# A minibinder against a Lokiarchaeota DUF2299 protein

An arginine projects from a helix beside an exposed β-strand edge in the DUF2299 domain-containing protein of Candidatus Lokiarchaeota, the target of this 73-residue minibinder. All structures and binding effects here are predictions from computer models, not measurements.

Target: MNKLKIYMTELSELEEKIREYAIDEGILGKKYPDNPKLEFSYNINFPPNNPKPMKLMILKPKDRKAIIIQSNIQIRKEHVDAINKKDSLGIKKFFMIFQKYMLTKNMLYNIDVKKYRYSVIESIYPDGLTEQFFYTTVRAVFNTSVFMNMTLMDFIMGAIPGKSLKDIDNMNFSNGNSMFT

Starting binder: GLNITIEGVEVNDDNPDAEPGETARTFEFRVRILDSGRVYLVIAELVSNLSEDDAIAFLTDEIRDRFEEMEAQ

The two are predicted to dock like this:
């Protein structure tokens, strides 16, 4: 017979506004399951109308005023190993470049060295929230993430002689960008 | 019962563990309670052999029942 699960969540004015902006821009994805530390969280597919969009996240922590827009990137272990085989400090040099670049962009970031993950992060305070500012912030996170994905590809291609672009593509856009579970 | 308005529905075709002849869909309803102005997001995951239109009609009734149950408490 029919299998049905229903979940009901009251929307705050802030959540409603964020959903409205993301819907208007054609980038709203699925709402993530409830998390006790968050008021809400959503997947965003950017750019709109793209057959292979990048998946970004919108988060609203319970303990902070700001809305967080972020891109989470997982580097596959096989690529880390290859980078480090050529240069034992290879992945560390990549993260140093990432950190330096994020400072030039005046953007927030996170690096998990043990898990080979990094995040491009920006925040929006509700007092400054407009649809244009929301969209330009999403685009800034996207553009910065793309730049860093291209930089990572340079490291991978330099470390893996004769390795195909197929392996890099799997890491950077189709699957790797969404691996922060 | 509560006076509600369903102000929108979005449909997503997922493929969880649907049997042949069934469709697994995720529906997102934006529901406003007219008396208070409060807005709810209602996410329904339904595996059925219903058409999209019939599924929306079925879920609309289920949603009204859930809000009536919520108020009765």
């Amino acid at each position: 017979m029919n299998k049905l699960k229903i979940y009901m969540t009251e929307l705050s004015e802030l959540e409603e506004k964020i959903r409205e902006y993301a819907i208007d821009e054609g980038i709203l994805g699925k709402k993530y399951p409830d998390n006790p530390k968050l008021e809400f969280s959503y997947n965003i597919n950017f750019p709109p109308n793209n057959p292979k969009p990048m998946k970004l996240m919108i988060l609203k922590p319970k303990d902070r005023k700001a809305i967080i827009i972020q891109s989470n990137i997982q580097i596959r272990k096989e690529h880390v190993d290859a980078i480090n085989k050529k240069d034992s400090l290879g992945i560390k040099k990549f993260f140093m470049i990432f950190q330096k670049y994020m400072l030039t962009k005046n953007m927030l970031y996170n690096i998990d060295v043990k898990k080979y993950r990094y995040s491009v992060i920006e925040s929006i305070y509700p007092d400054g929230l407009t649809e244009q500012f929301f969209y330009t912030t999403v685009r800034a996170v996207f553009n910065t993430s793309v730049f860093m994905n291209m930089t990572l590809m340079d490291f991978i291609m330099g470390a893996i002689p004769g390795k195909s672009l197929k392996d890099i593509d799997n890491m950077n856009f189709s699957n790797g960008n969404s691996m922060f579970t | 019962g509560l006076n509600i308005t369903i102000e929108g529905v979005e449909v997503n075709d997922d493929n969880p563990d649907a049997e042949p002849g069934e469709t697994a869909r995720t529906f997102e309803f934006r529901v406003r309670i007219l008396d208070s102005g409060r807005v709810y997001l209602v996410i329904a995951e339904l595996v059925s052999n219903l058409s999209e239109d019939d599924a929306i009609a079925f879920l609309t009734d289920e949603i009204r029942d859930r809000f009536e149950e919520m108020e009765a408490q």

That arginine is the target's R19. The binder's third strand pairs with the target's strand from K3 to L11, its second strand faces the target's E16 and R19, and its helix covers the target's L4, I6 and M8. Edits always refer to the binder. Each mutant is made from and compared with the reference, the best design so far.

## 1. E45D

The binder's E45, on the third strand, makes a backbone hydrogen bond with the target's K5 and rests against target Y7. After E45D, the binder is predicted to bind as before, and the edit is dropped. The shorter aspartate keeps the backbone bond but loses Y7, while binder E62 leaves target L4. Neither side-chain contact appears essential.

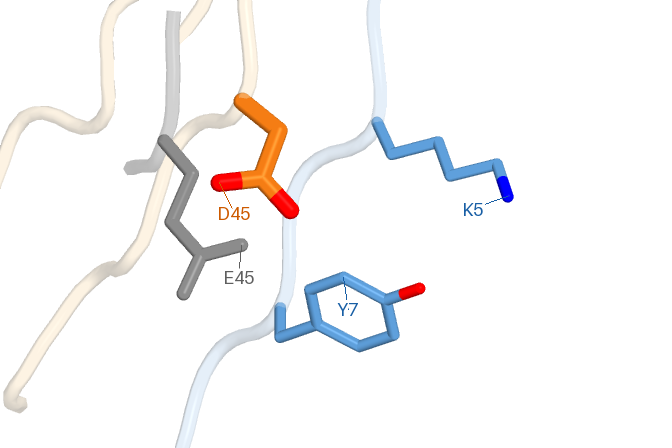
E45D near target K5 and Y7, with the old side chain in gray, the new one in orange and target residues in blue. Only one of the repeated predictions is pictured each time, with dashes for its possible hydrogen bonds; the discussion ignores those that don't recur across predictions.

## 2. E22K

Binder E22 lies in a loop and only grazes the target's M1. In the model, E22K seems not to matter for binding, so the reference stands. The lysine hydrogen-bonds to the M1 backbone, but a bond to a presumably mobile chain end may be worth little.

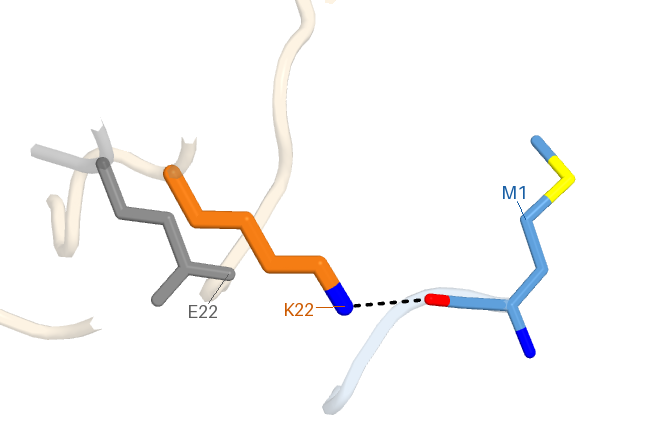
E22K near target M1.

## 3. V47K

Binder V47, late in the third strand, touches the target's K3 and pairs with its backbone. Introduce V47K and the prediction is no real shift in binding, so valine stays. The side-chain contact disappears, as does that of binder Y40 with target T9. The backbone bond survives, which may be what counts here.

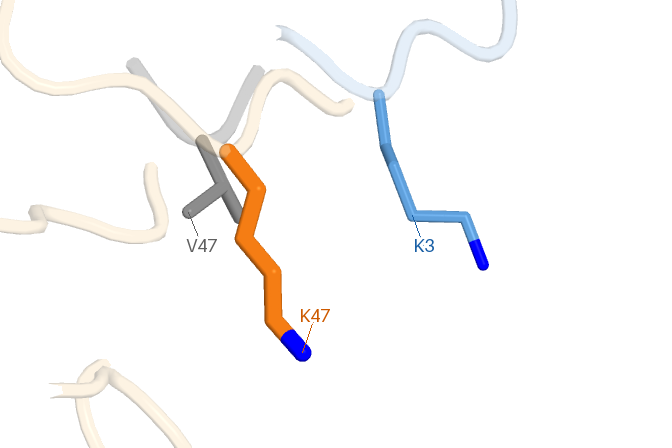
V47K near target K3.

## 4. N49H

Binder N49, in the loop after the third strand, has no lasting contact with the target. N49H is predicted to leave the binder neither more nor less potent at binding, and is not kept. The histidine just brushes target N2, probably too lightly to contribute.

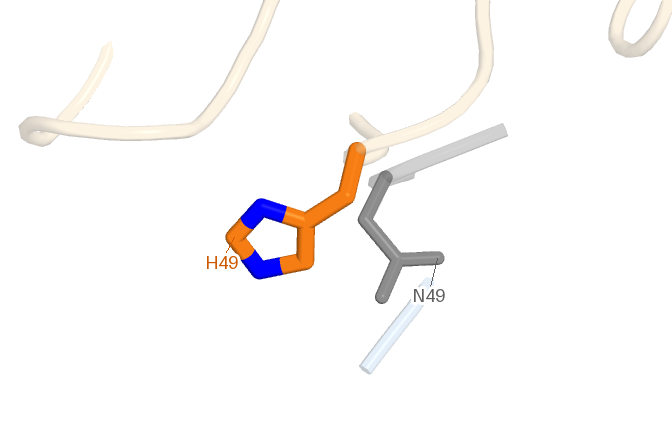
N49H, with no target residue close enough to draw.

## 5. L41R

Binder L41, on the third strand, pairs with the backbone of target T9 and packs against target L11 and R19. For predicted binding, L41R is inconsequential, and leucine stays.

The arginine keeps T9 and L11 but sits near the target's positively charged K31. Target R19 trades its salt bridge with binder E28 for one with binder E7 and lies close to binder R30, another like charge. Binder R32 gains a bridge to target E20. These changes may cancel, with arginine's hydrocarbon stem standing in for leucine.

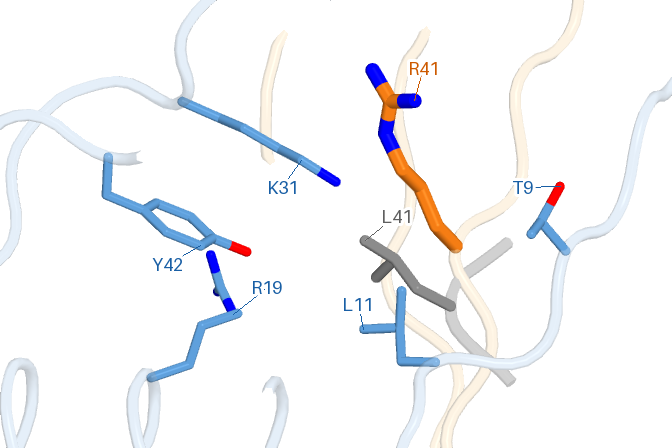
L41R among target T9, L11, R19, K31 and Y42.

## 6. Y40W + L46Y

On the third strand, binder Y40 lies over target T9 and E10, and binder L46 over target N2 and L4. After Y40W + L46Y, the binder is predicted to bind more tightly, and this mutant becomes the reference.

The tryptophan extends its coverage to target M8. The tyrosine keeps leucine's partners, although binder F58 and E62 lose touch with target L4. Broader aromatic cover of the target's strand is a plausible reason, but the credit cannot be divided between the edits.

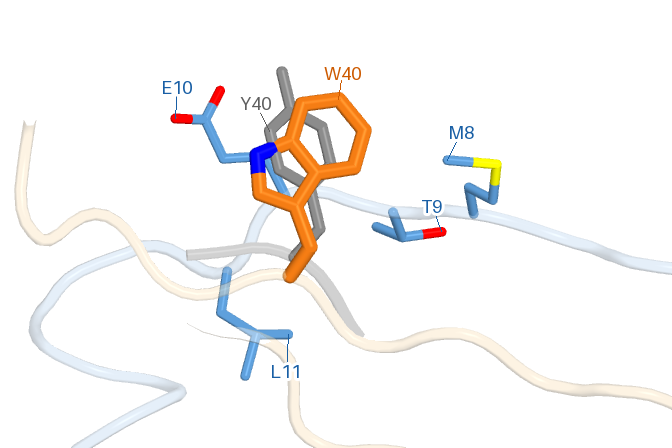
Y40W beside target M8, T9, E10 and L11.

## 7. N12E + E45Q

Binder N12, on the first strand, has no stable partner, while binder E45 meets target K5 and Y7. Together, N12E + E45Q seem to make no difference to modelled binding, and neither is kept. The new glutamate forms a salt bridge with target K30. The glutamine keeps the K5 backbone bond but loses Y7. A gain may offset a loss, or both may be minor.

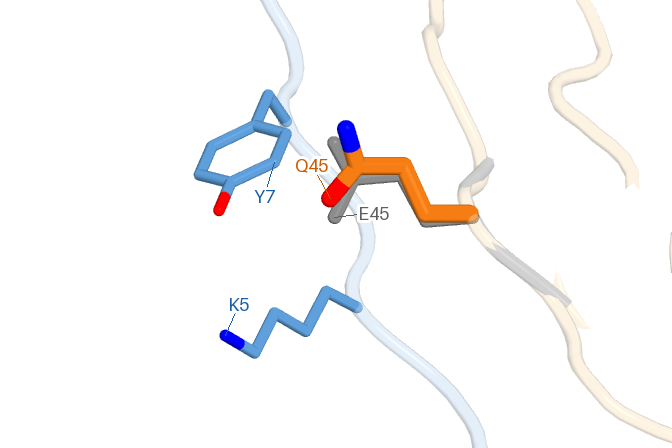
E45Q near target K5 and Y7.

## 8. L41V

In the current reference, binder L41 touches target K31 as well as L11 and R19. Introduce L41V and what you get is a predicted decline in binding, so the edit is discarded. Valine keeps L11 and the backbone bond to target T9 but reaches neither R19 nor K31. The position seems to need enough length to meet the hydrocarbon stems of those residues.

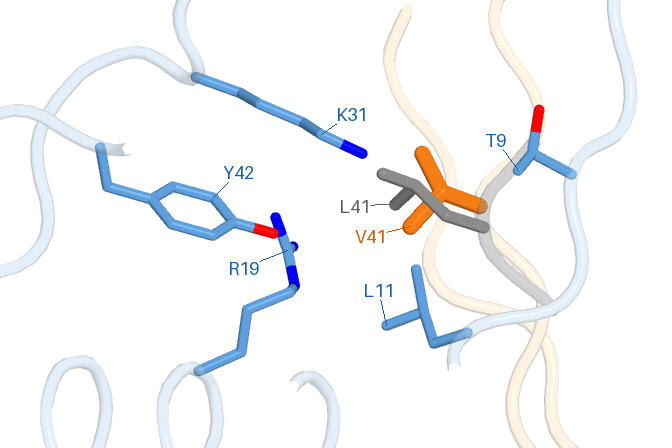
L41V among target T9, L11, R19, K31 and Y42.

## 9. V47I

Binder V47 meets target K3 through both backbone and side chain. V47I renders the binder neither more nor less potent in predicted binding, and the reference is unchanged. Isoleucine makes the same contacts, so its extra carbon apparently finds nothing new to cover.

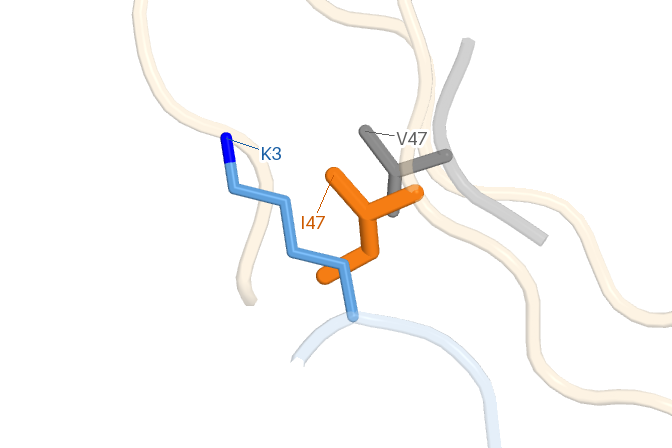
V47I near target K3.

## 10. R38L + A44P

On the third strand, binder R38 lies against target E10 and forms a salt bridge with it, while binder A44 skims target L4, K5 and I6. For predicted binding, R38L + A44P is very harmful, and both edits are dropped.

The model cannot place this mutant reliably. Leucine cannot form the salt bridge, and proline, lacking a backbone NH, tends to disrupt strands. Either could be responsible.

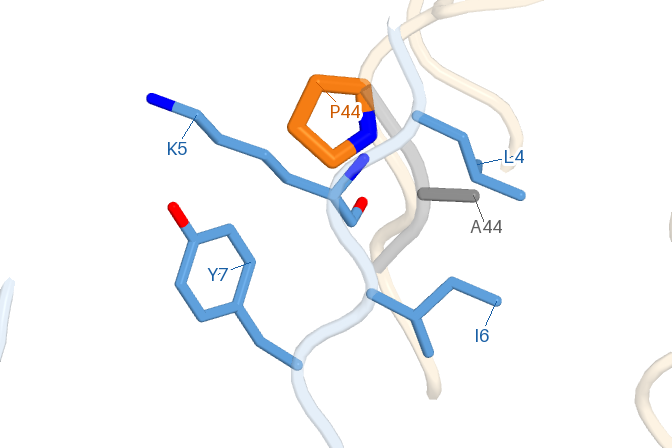
A44P, laid onto the reference's pose, beside target L4, K5, I6 and Y7.

## 11. L41Y

Binder L41 sits among target L11, R19 and K31. After L41Y, the binder is expected to bind far more loosely, so leucine remains. No trustworthy bound arrangement emerges. Since the long but flexible arginine is tolerated in mutant 5, the trouble may be the width and rigidity of the ring.

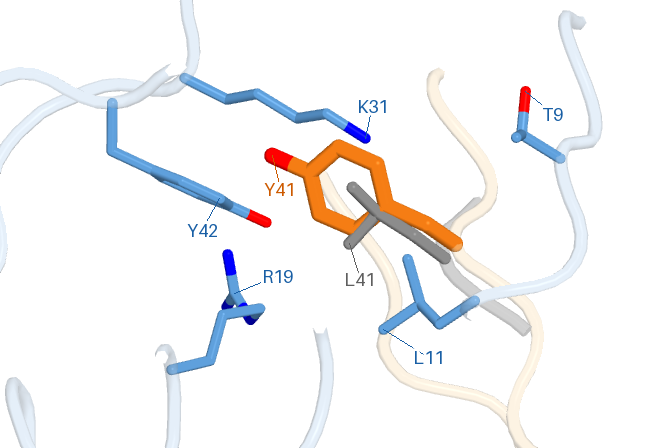
L41Y among target T9, L11, R19, K31 and Y42.

## 12. E22K

Binder E22 still only brushes target M1, now in a reference carrying W40 and Y46. Here E22K again seems not to affect predicted binding, and is set aside. The lysine both packs against M1 and bonds to its backbone, further suggesting that contacts at this tip of the target add little.

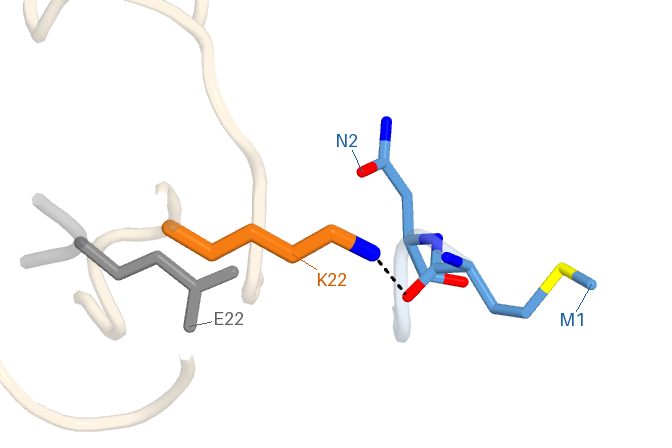
E22K near target M1 and N2.

## 13. L41H + M70L

Binder L41 contacts target L11, R19 and K31, while M70, on the binder's helix, scarcely reaches target M8. Introduce L41H + M70L and the prediction is a steep decline in binding. Neither edit is kept, and the mutant's position on the target is uncertain. A poorly fitting ring would agree with the tyrosine result, but M70L may contribute too.

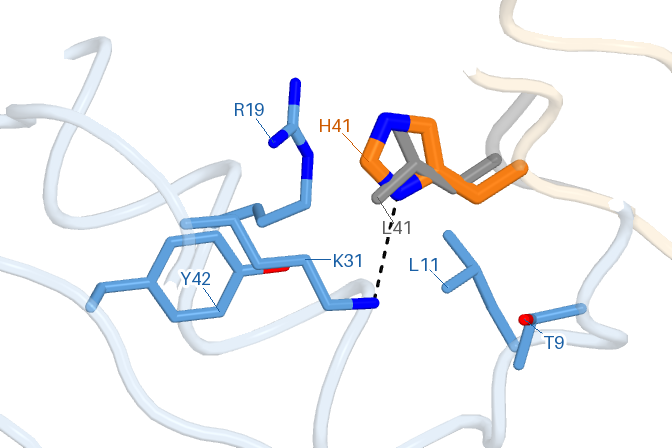
L41H among target T9, L11, R19, K31 and Y42.

## 14. R32E + V47I

Binder R32, on the second strand, forms a salt bridge with target E16, and binder V47 meets target K3. R32E + V47I is predicted to render the binder much less potent at binding, and the reference stands.

The model settles on no convincing complex. Because V47I alone is predicted to be neutral, R32E is the likely cause: it puts a negative charge opposite the target's glutamate.

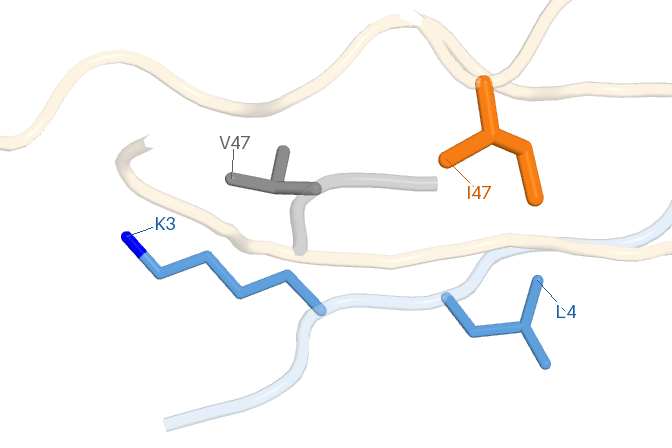
V47I, laid onto the reference's pose, near target K3 and L4.

## 15. W40Y + L41E

Binder W40 covers target M8, T9 and E10, and its neighbour L41 touches target L11, R19 and K31. For predicted binding, W40Y + L41E is harmful, so the pair is discarded.

The tyrosine gives up M8. The glutamate keeps target T9 and L11 but loses R19 and K31, forming no salt bridge with either. Target R19 also loses its bridge to binder E28 and lies near the like-charged binder R30. Reduced packing at either edited position could explain the decline.

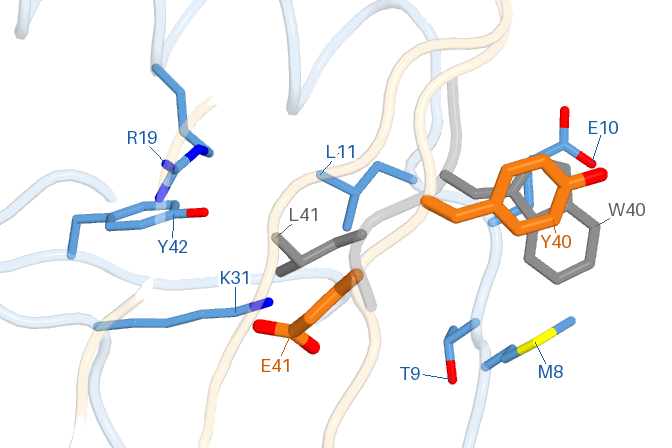
W40Y + L41E among target M8, T9, E10, L11, R19 and K31.

## 16. R32D + R66A

Binder R32 pairs with target E16, and R66, on the binder's helix, lies across target I6 and M8. After R32D + R66A, the binder is predicted to bind much more weakly, and both arginines stay.

No dependable placement is found. Aspartate would be expected to repel E16, echoing R32E, while alanine would uncover hydrophobic target residues. The two effects cannot be separated.

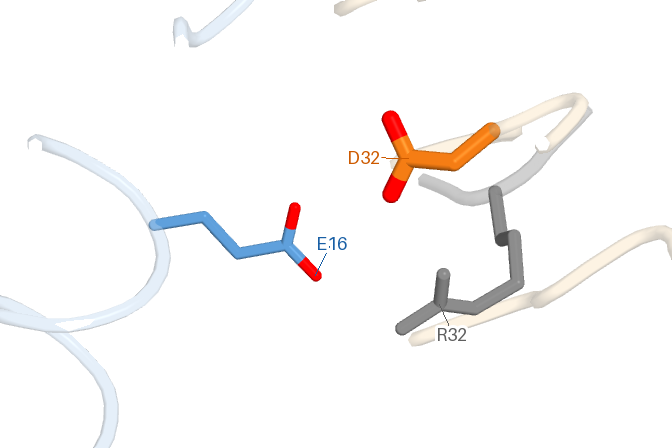
R32D, laid onto the reference's pose, near target E16.

## 17. W40S

Binder W40 spans target M8, T9 and E10. W40S seems to hurt predicted binding badly, and is dropped. The model finds no reliable way to seat this mutant. Serine is probably too small to cover a stretch of strand that both tyrosine and tryptophan can lie on.

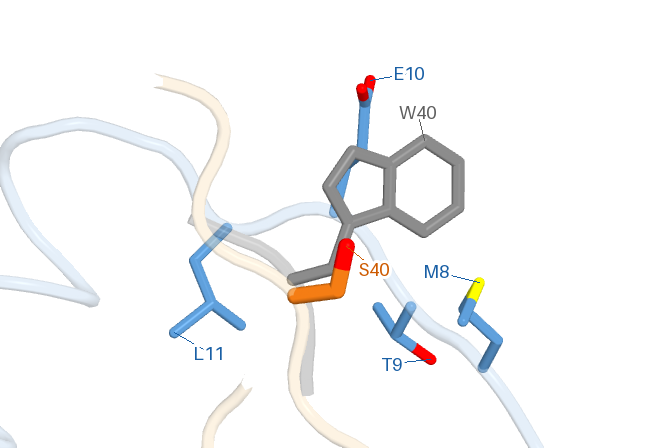
W40S beside target M8, T9, E10 and L11.

## 18. E28Q

Binder E28, on the second strand, forms a salt bridge with target R19. Introduce E28Q and what you get is a large predicted improvement in binding, making this mutant the reference.

The glutamine hydrogen-bonds to both R19 and the backbone of target G29. Binder E10, N12 and R30 gain packing against target I23, K30 and E16 respectively, while binder V39 loses its packing on target L11. An amide can donate hydrogen bonds as well as accept them, which a charged glutamate cannot. That may let it engage the G29 loop and draw the binder's sheet closer.

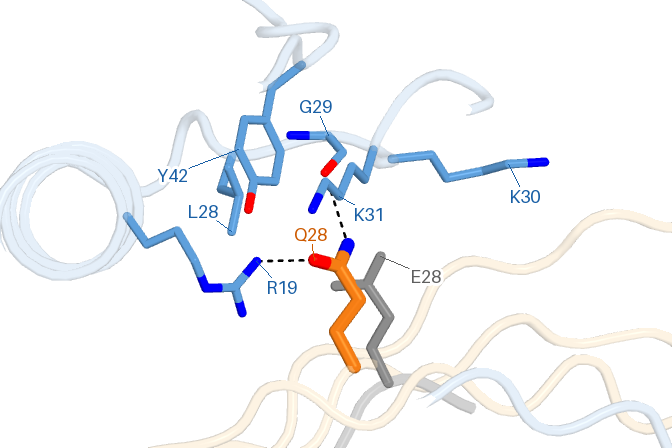
E28Q among target R19, L28, G29, K30, K31 and Y42.

## The resulting design

The best design carries E28Q + Y40W + L46Y. It is predicted to bind far better than the starting binder, with a confidently modelled interface.

Final binder: GLNITIEGVEVNDDNPDAEPGETARTFQFRVRILDSGRVWLVIAEYVSNLSEDDAIAFLTDEIRDRFEEMEAQ

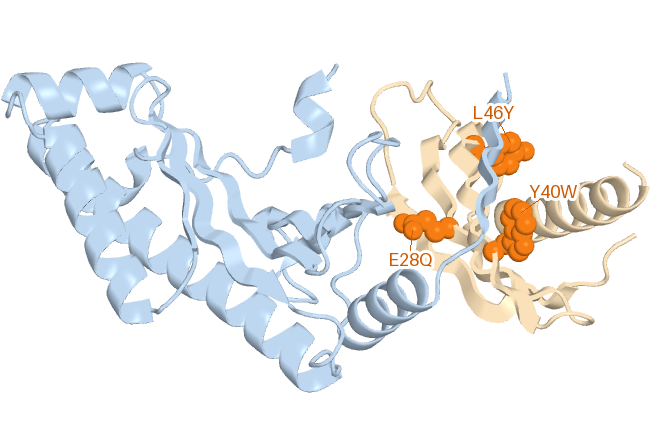
The final complex, with the target in pale blue, the binder in pale orange and side chains that differ from the start as orange spheres.

## What this target wants

The predictions favor a binder strand that pairs, through positions 39, 41, 43, 45 and 47, with the backbone of target L11, T9, Y7, K5 and K3. Position 40 wants a large aromatic over target M8 to E10, and the best design combines tryptophan there with tyrosine at 46. Position 41 suits leucine, which reaches target L11 and R19, and arginine is tolerated. At 28, glutamine linking target R19 and G29 is strongly preferred to glutamate.

The predictions argue against serine at 40, and valine or tyrosine at 41. Evidence from paired edits also discourages histidine or glutamate at 41, proline at 44, acids at 32 facing target E16, and removing binder R38 or R66. The side chains tried at 12, 22, 45, 47 and 49 barely change predicted binding, even when they add a contact.